A binder for this site on the MoaF-like domain-containing protein of Conidiobolus coronatus faces a mixed chemical problem. The strands and loops expose nonpolar side chains among lysines, glutamates and serines, so covering the former means accommodating charged and polar groups that would otherwise be solvated.

The target sequence is: MKYFLTILFATIFGLSTTVSARLTTNPLIGKTLKFSYPKEGYEYISKYLNETHLEWKILKTPDNQPVRTGTEAYTFRKIAKNIYFISWSEANGTDVIHIIDMNESKIFAHITFKDEQNPDGRRKKLNREGFVIDQT

The starting nanobody (VHH) is: EVQLVESGGGLVQAGGSLRLSCVASGINIASLALAWYRQPPGNERDWVATIFKRNIFYADSVKGRFTVSRDNAKNTLYLQMNSLEPEDTATYYCWDEINGIWGQGTLVTVSS

Folding the sequences together gives this model.
Amino acid sequence: MKYFLTILFATIFGLSTTVSARLTTNPLIGKTLKFSYPKEGYEYISKYLNETHLEWKILKTPDNQPVRTGTEAYTFRKIAKNIYFISWSEANGTDVIHIIDMNESKIFAHITFKDEQNPDGRRKKLNREGFVIDQT
Amino acid sequence: EVQLVESGGGLVQAGGSLRLSCVASGINIASLALAWYRQPPGNERDWVATIFKRNIFYADSVKGRFTVSRDNAKNTLYLQMNSLEPEDTATYYCWDEINGIWGQGTLVTVSS
């Protein structure tokens, strides 16, 4: 017995199944990903809780700083096969963009924040390259 | 059960070259995130290079002079060290990031 409940849900209707399929899929949900940035000496875990929120935890810092965690509302977009754009803004004014390439197990992070030494000027930014381990 | 054993260290003149090996047993290195670290005499361990799949990263102090590679058939990680300087003198360790396992180290001494 075939249940085509989901095609009727795709009645948002008259739309091609291609459009509906893209709206229903965030393959990171339920995954735990470890990001390792060897040059900077950082390691993070991210857990993608649902369509709207992720949880992160610092595992390693270059200076052995205290472990920190956070929960963030994120934007997700599939930009190519197994390549994802994720972005969020943190309460402390930090903005984060991740490009995650699961084909190559690679992450690019673009992070911006306030320059405390020049608060009226351009924001500070960091660009980090690292790799991804699926710990799910 | 997983074991990492480094070799290839020794005394070399400044400007010379040396290749270090790290042989893994009990696990297939193709699935590992592997790194080289070094500990200069009287100092802390410093990160040198990391390899995971096609991702390769180097510390700025060695970029362009050192090359990390691996041979999956021999289950061996390599560090090719060229244009060696006295500041490269250290005990070199391989490290398995996934299992948290260090090798025993191999000493490299670079003389002036």
């Amino acid at each position: 017995m075939k249940y085509f409940l989901t095609i009727l849900f795709a009645t948002i209707f008259g739309l091609s199944t291609t459009v509906s399929a893209r709206l229903t899929t965030n393959p990171l949900i339920g995954k735990t990903l470890k990001f390792s940035y060897p040059k900077e000496g950082y390691e993070y875990i991210s857990k993608y809780l649902n369509e709207t929120h992720l949880e992160w935890k610092i595992l390693k810092t270059p200076d052995n700083q205290p472990v920190r965690t956070g929960t963030e509302a994120y934007t997700f977009r599939k930009i190519a096969k197994n390549i994802y754009f994720i972005s969020w803004s943190e309460a402390n004014g930090t903005d984060v963009i991740h490009i995650i390439d699961m084909n190559e197990s690679k992450i690019f992070a673009h992070i911006t924040f306030k320059d405390e030494q020049n608060p009226d000027g351009r924001r500070k930014k960091l660009n980090r390259e690292g790799f991804v381990i699926d710990q799910t | 059960e997983v074991q990492l054993v480094e070799s290839g260290g020794g005394l070399v003149q400044a400007g010379g070259s040396l290749r270090l090996s790290c042989v893994a047993s009990g696990i297939n290195i193709a699935s590992l995130a592997l790194a080289w670290y070094r500990q200069p005499p009287g100092n802390e361990r410093d990160w040198v290079a990391t390899i995971f799949k096609r991702n390769i990263f180097y510390a700025d102090s060695v970029k362009g002079r050192f090359t990390v590679s691996r041979d999956n058939a021999k289950n061996t990680l390599y560090l090719q060290m060229n244009s060696l300087e006295p500041e490269d003198t250290a005990t070199y360790y391989c490290w398995d990031e996934i299992n948290g396992i260090w090798g025993q180290g191999t000493l490299v001494t670079v003389s002036s």

Residues are numbered sequentially along each chain, without an antibody numbering scheme. All structures and binding effects described here come from computation, not experiment. Each trial makes a replacement in the template, the best design so far, which changes only when a variant surpasses it.

## Trial 1: Proline at 33

A33P, in CDR1, is predicted to leave binding about the same. Proline keeps alanine's packing against target F131 and also reaches I133, but binder N55 loses contact with F131. These changes may offset each other, and alanine stays.

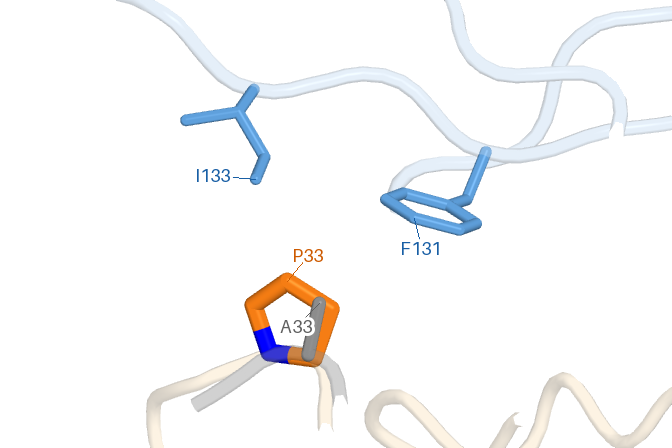
A33P beside target F131 and I133, with the old side chain gray, the new one orange and target residues blue. The close-ups each come from a single predicted structure, whose polar contacts are dashed; the text follows the consensus of the predictions, so the two can differ.

## Trial 2: Arginine at 57

F57R, in CDR2, is predicted to weaken binding greatly. Phenylalanine lies against target P38, E129, G130 and F131, whereas the arginine variant cannot be placed reliably. A flexible, charged side chain is probably a poor substitute for the flat ring, despite the nearby glutamate.

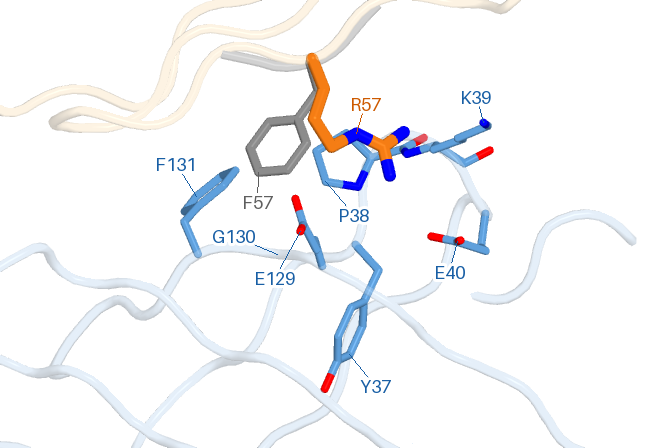
F57R laid onto the earlier design's pose, near target P38, E129, G130 and F131.

## Trial 3: Alanine at 52

The CDR2 replacement F52A is predicted to impair binding severely. Phenylalanine spans target S105, F131 and I133, while alanine reaches only F131. Binder A33 gains contact with I133, but T50 separates from target P38, and binder N55 loses both its hydrogen bond to S105 and its packing on F131. The ring thus appears to support its neighbours as well.

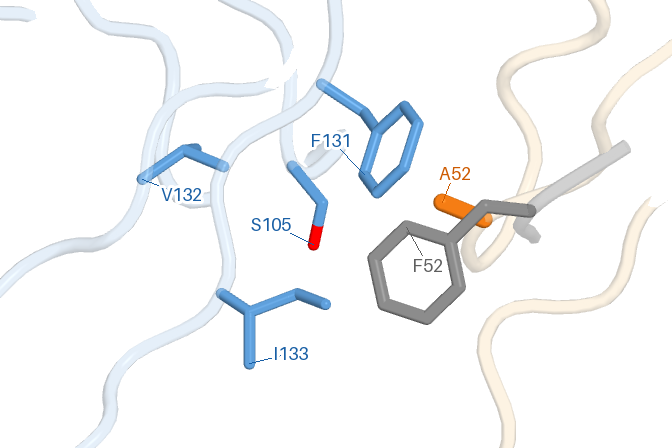
F52A with target S105, F131, V132 and I133.

## Trial 4: Isoleucine at 50

With T50I, also in CDR2, binding is predicted to weaken sharply. Threonine fits against target P38 and F131, but isoleucine yields no dependable binding geometry. Its extra bulk, or the missing hydroxyl, may outweigh the benefit of greater hydrophobicity.

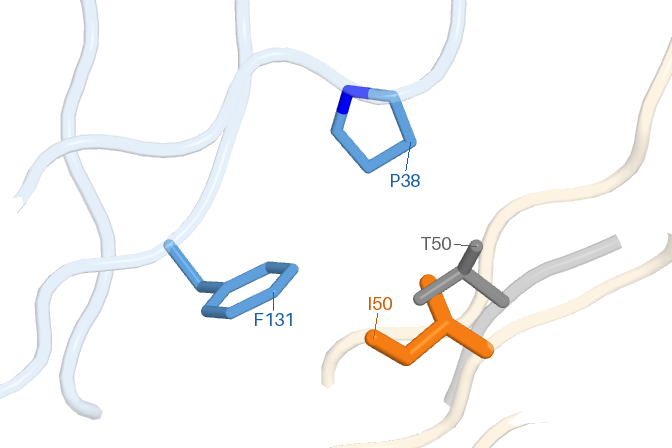
T50I with target P38 and F131.

## Trial 5: Leucine at 53

K53L is predicted to impair binding greatly. This CDR2 lysine both hydrogen-bonds to target S105 and packs against it, whereas leucine only grazes the serine. The loss plausibly reflects leucine's shorter reach and lack of a side-chain donor.

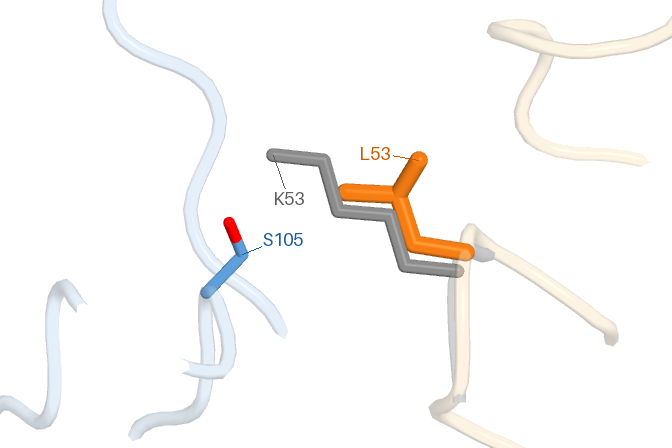
K53L with target S105.

## Trial 6: Asparagine at 97

In CDR3, E97N is predicted to weaken binding substantially. Glutamate forms a salt bridge with target K34, hydrogen-bonds to S36 and packs on F131, although it lies near the like-charged E43. Asparagine leaves the complex without a well-defined arrangement. It would remove the repulsion, but may be too short to sustain the favorable contacts.

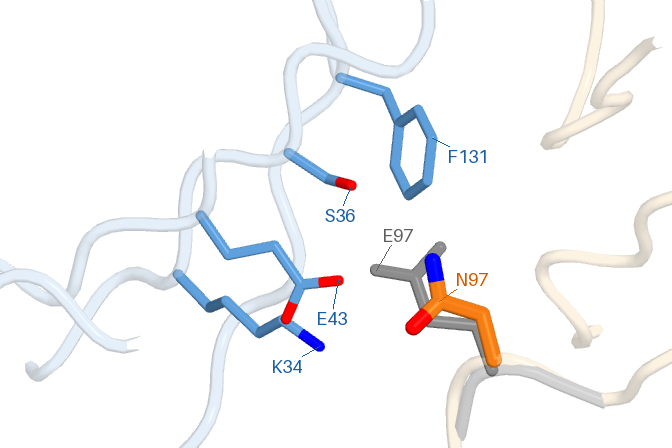
E97N laid onto the earlier design's pose, near target K34, S36, E43 and F131.

## Trial 7: Tyrosine at 54

R54Y is predicted to impair binding markedly. The CDR2 arginine forms a salt bridge with target E104, and with tyrosine the nanobody's placement becomes uncertain. Charge pairing with this loop seems important, and a neutral phenol cannot supply it.

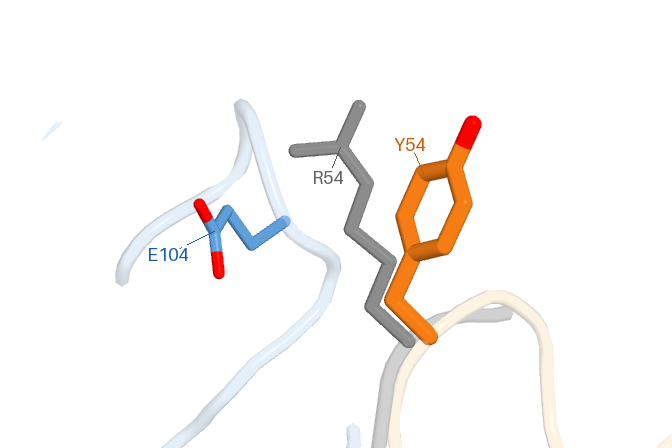
R54Y with target E104.

## Trial 8: Lysine at 97

The charge reversal E97K is predicted to weaken binding greatly. Glutamate's contacts with target K34, S36 and F131 give way to an unreliable model of the complex. Lysine could in principle pair with target E43, but it would also face K34, perhaps exchanging one repulsion for another.

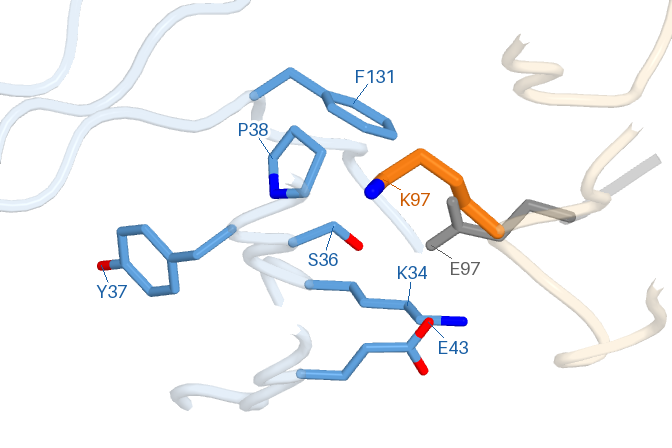
E97K with target K34, S36, E43 and F131.

## Trial 9: Tyrosine at 98

I98Y, in CDR3, is predicted to impair binding. Isoleucine only brushes target I133, and tyrosine makes no persistent contact with the target. So marginal a contact does not readily explain the decline, and isoleucine is retained.

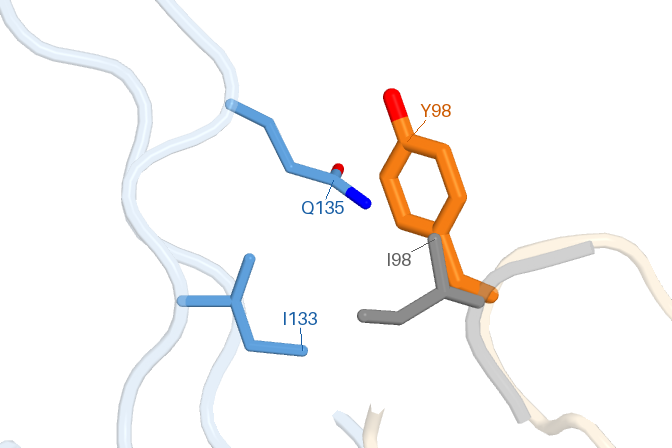
I98Y with target I133 and Q135.

## Trial 10: Leucine at 55

N55L, in CDR2, is predicted to strengthen binding. Asparagine hydrogen-bonds to the backbone of target E104 and S105 and packs against K106 and F131. Leucine keeps only the packing, which suggests that a nonpolar group suits the aromatic ring and the lysine's hydrocarbon stem. The lost hydrogen bonds may have done little more than repay the cost of desolvating the amide. L55 enters the template.

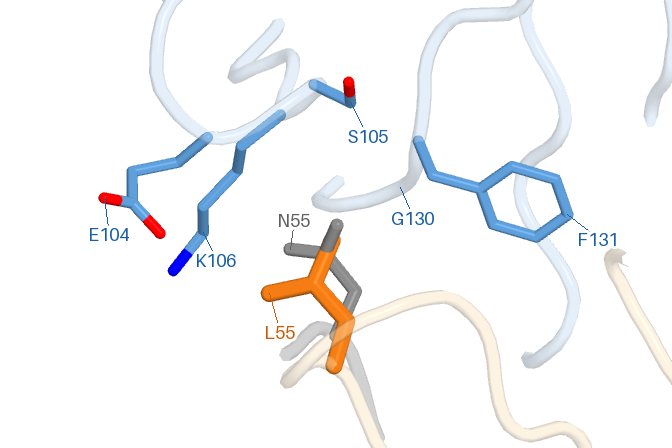
N55L with target E104, S105, K106, G130 and F131.

## Trial 11: Glycine at 50

T50G is predicted to weaken the new template's binding severely. Without threonine's side chain against target P38 and F131, no trustworthy docking emerges. Glycine may leave a cavity or loosen the backbone. Since isoleucine is also unfavorable, this position seems to need a close match to threonine's size and shape.

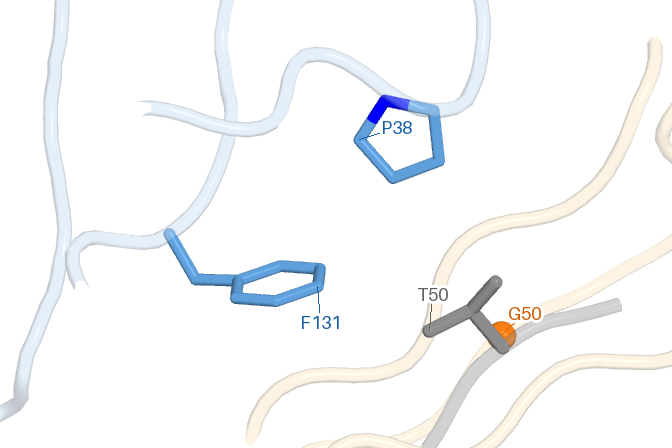
T50G with target P38 and F131.

## Trial 12: Tyrosine at 97

E97Y is predicted to improve binding. Tyrosine gives up the salt bridge with target K34 and the hydrogen bond to S36, but makes a backbone hydrogen bond with K34 and packs against S36 and F131. Binder F57 meanwhile loses contact with F131. The neutral ring probably provides broad packing while relieving the repulsion from target E43, although the asparagine variant shows that neutrality alone is insufficient. Y97 joins L55 in the template.

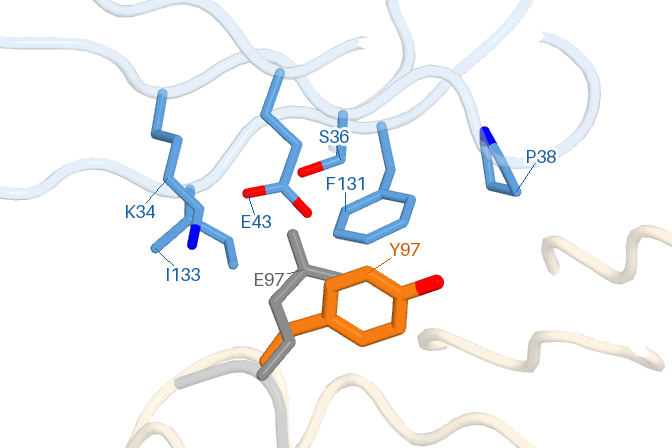
E97Y with target K34, S36, E43 and F131.

## Trial 13: Serine at 97

Y97S is predicted to impair binding greatly. Serine makes only a glancing contact with target K34 and loses tyrosine's packing on S36 and F131. Binder F57 regains target F131 but leaves E129. A hydroxyl without the ring's reach and surface appears inadequate.

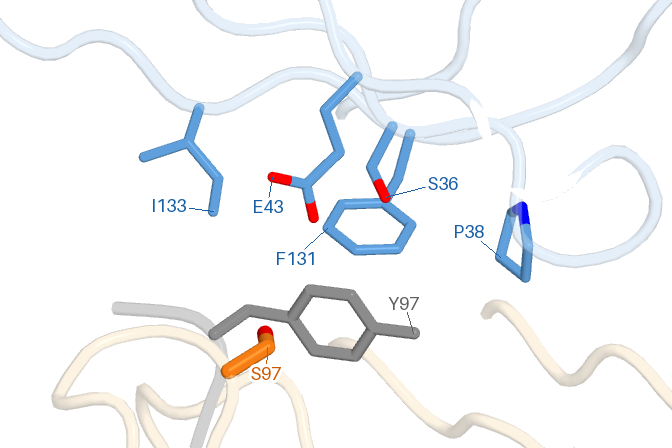
Y97S with target S36, E43 and F131.

## Trial 14: Proline at 33 again

In the template carrying N55L/E97Y, A33P is predicted to have little effect on binding. Proline packs on target F131 as alanine does. Binder Y97 loses its hydrogen bond with K34 and its packing on S36, and binder Y37 loses a hydrogen bond to target K60. The contacts do not explain why these losses cost so little, and alanine remains.

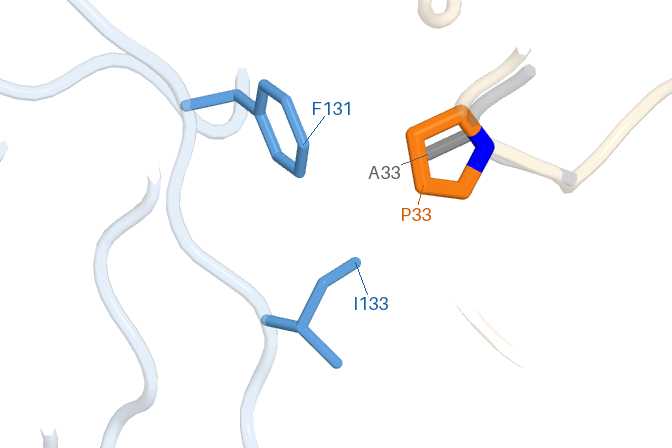
A33P with target F131 and I133.

## Trial 15: Leucine at 97

With Y97L, binding is predicted to weaken sharply. Leucine preserves the backbone hydrogen bond with target K34 but packs against E43 instead of S36 and F131. Binder F57 again trades target E129 for F131. Neither that hydrogen bond nor hydrophobicity seems sufficient, which points to tyrosine's length and flat shape as the likely advantage.

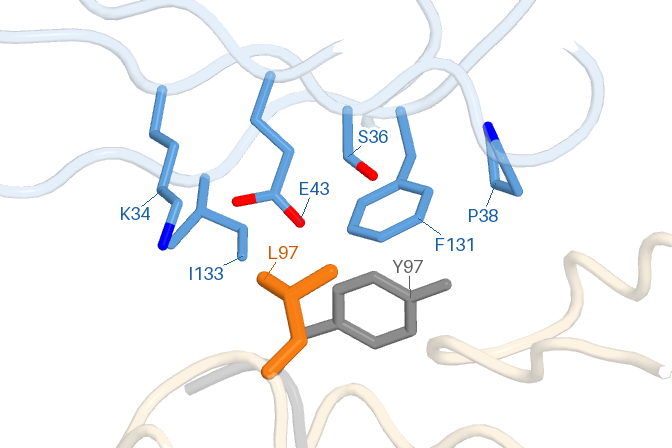
Y97L with target S36, E43 and F131.

## Trial 16: Phenylalanine at 98

I98F is predicted to leave binding essentially unchanged. Isoleucine now packs against target I133, and phenylalanine does likewise, so the template keeps I98. The earlier penalty for tyrosine could reflect its hydroxyl, but that trial used a different template.

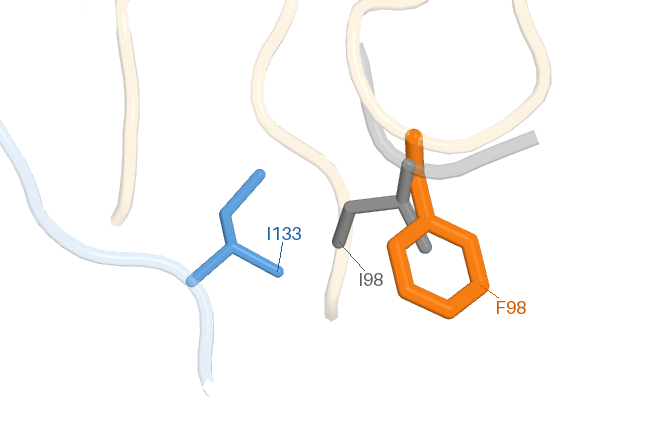
I98F with target I133.

## What the target favors

The best design carries N55L/E97Y and is predicted to bind far more strongly than the starting nanobody, with a confidently modelled interface.

Its sequence is: EVQLVESGGGLVQAGGSLRLSCVASGINIASLALAWYRQPPGNERDWVATIFKRLIFYADSVKGRFTVSRDNAKNTLYLQMNSLEPEDTATYYCWDYINGIWGQGTLVTVSS

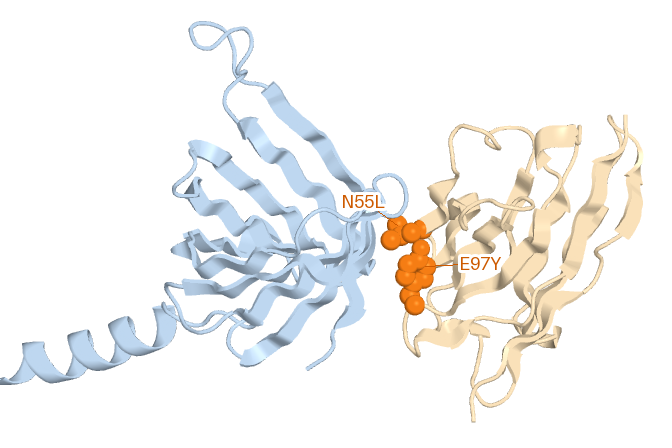
The final complex, with the target pale blue, the binder pale orange and side chains that differ from the start as orange spheres.

The predictions favor a binder that surrounds target F131 with well-fitted side chains: threonine at binder position 50, an aromatic ring at 52, leucine at 55 and tyrosine at 97. Binder F57 extends this surface across target P38, E129 and G130. Polar partners are favored along the neighbouring loop, where binder K53 hydrogen-bonds to target S105 and binder R54 pairs with target E104. Binder position 33 accepts alanine or proline, and 98 accepts isoleucine or phenylalanine. In the framework, binder W47 packs on target P38 and K39, Y37 hydrogen-bonds to target K60, and K63 lies near the like-charged target K39, but none of these is tested.

The predictions argue against removing the rings at binder positions 52 and 57, resizing 50, replacing the basic residues at 53 and 54 with hydrophobic ones, or placing tyrosine at 98. At 97, between the target's opposite charges, they disfavor lysine and the smaller neutral residues tried, and prefer an uncharged ring that reaches F131.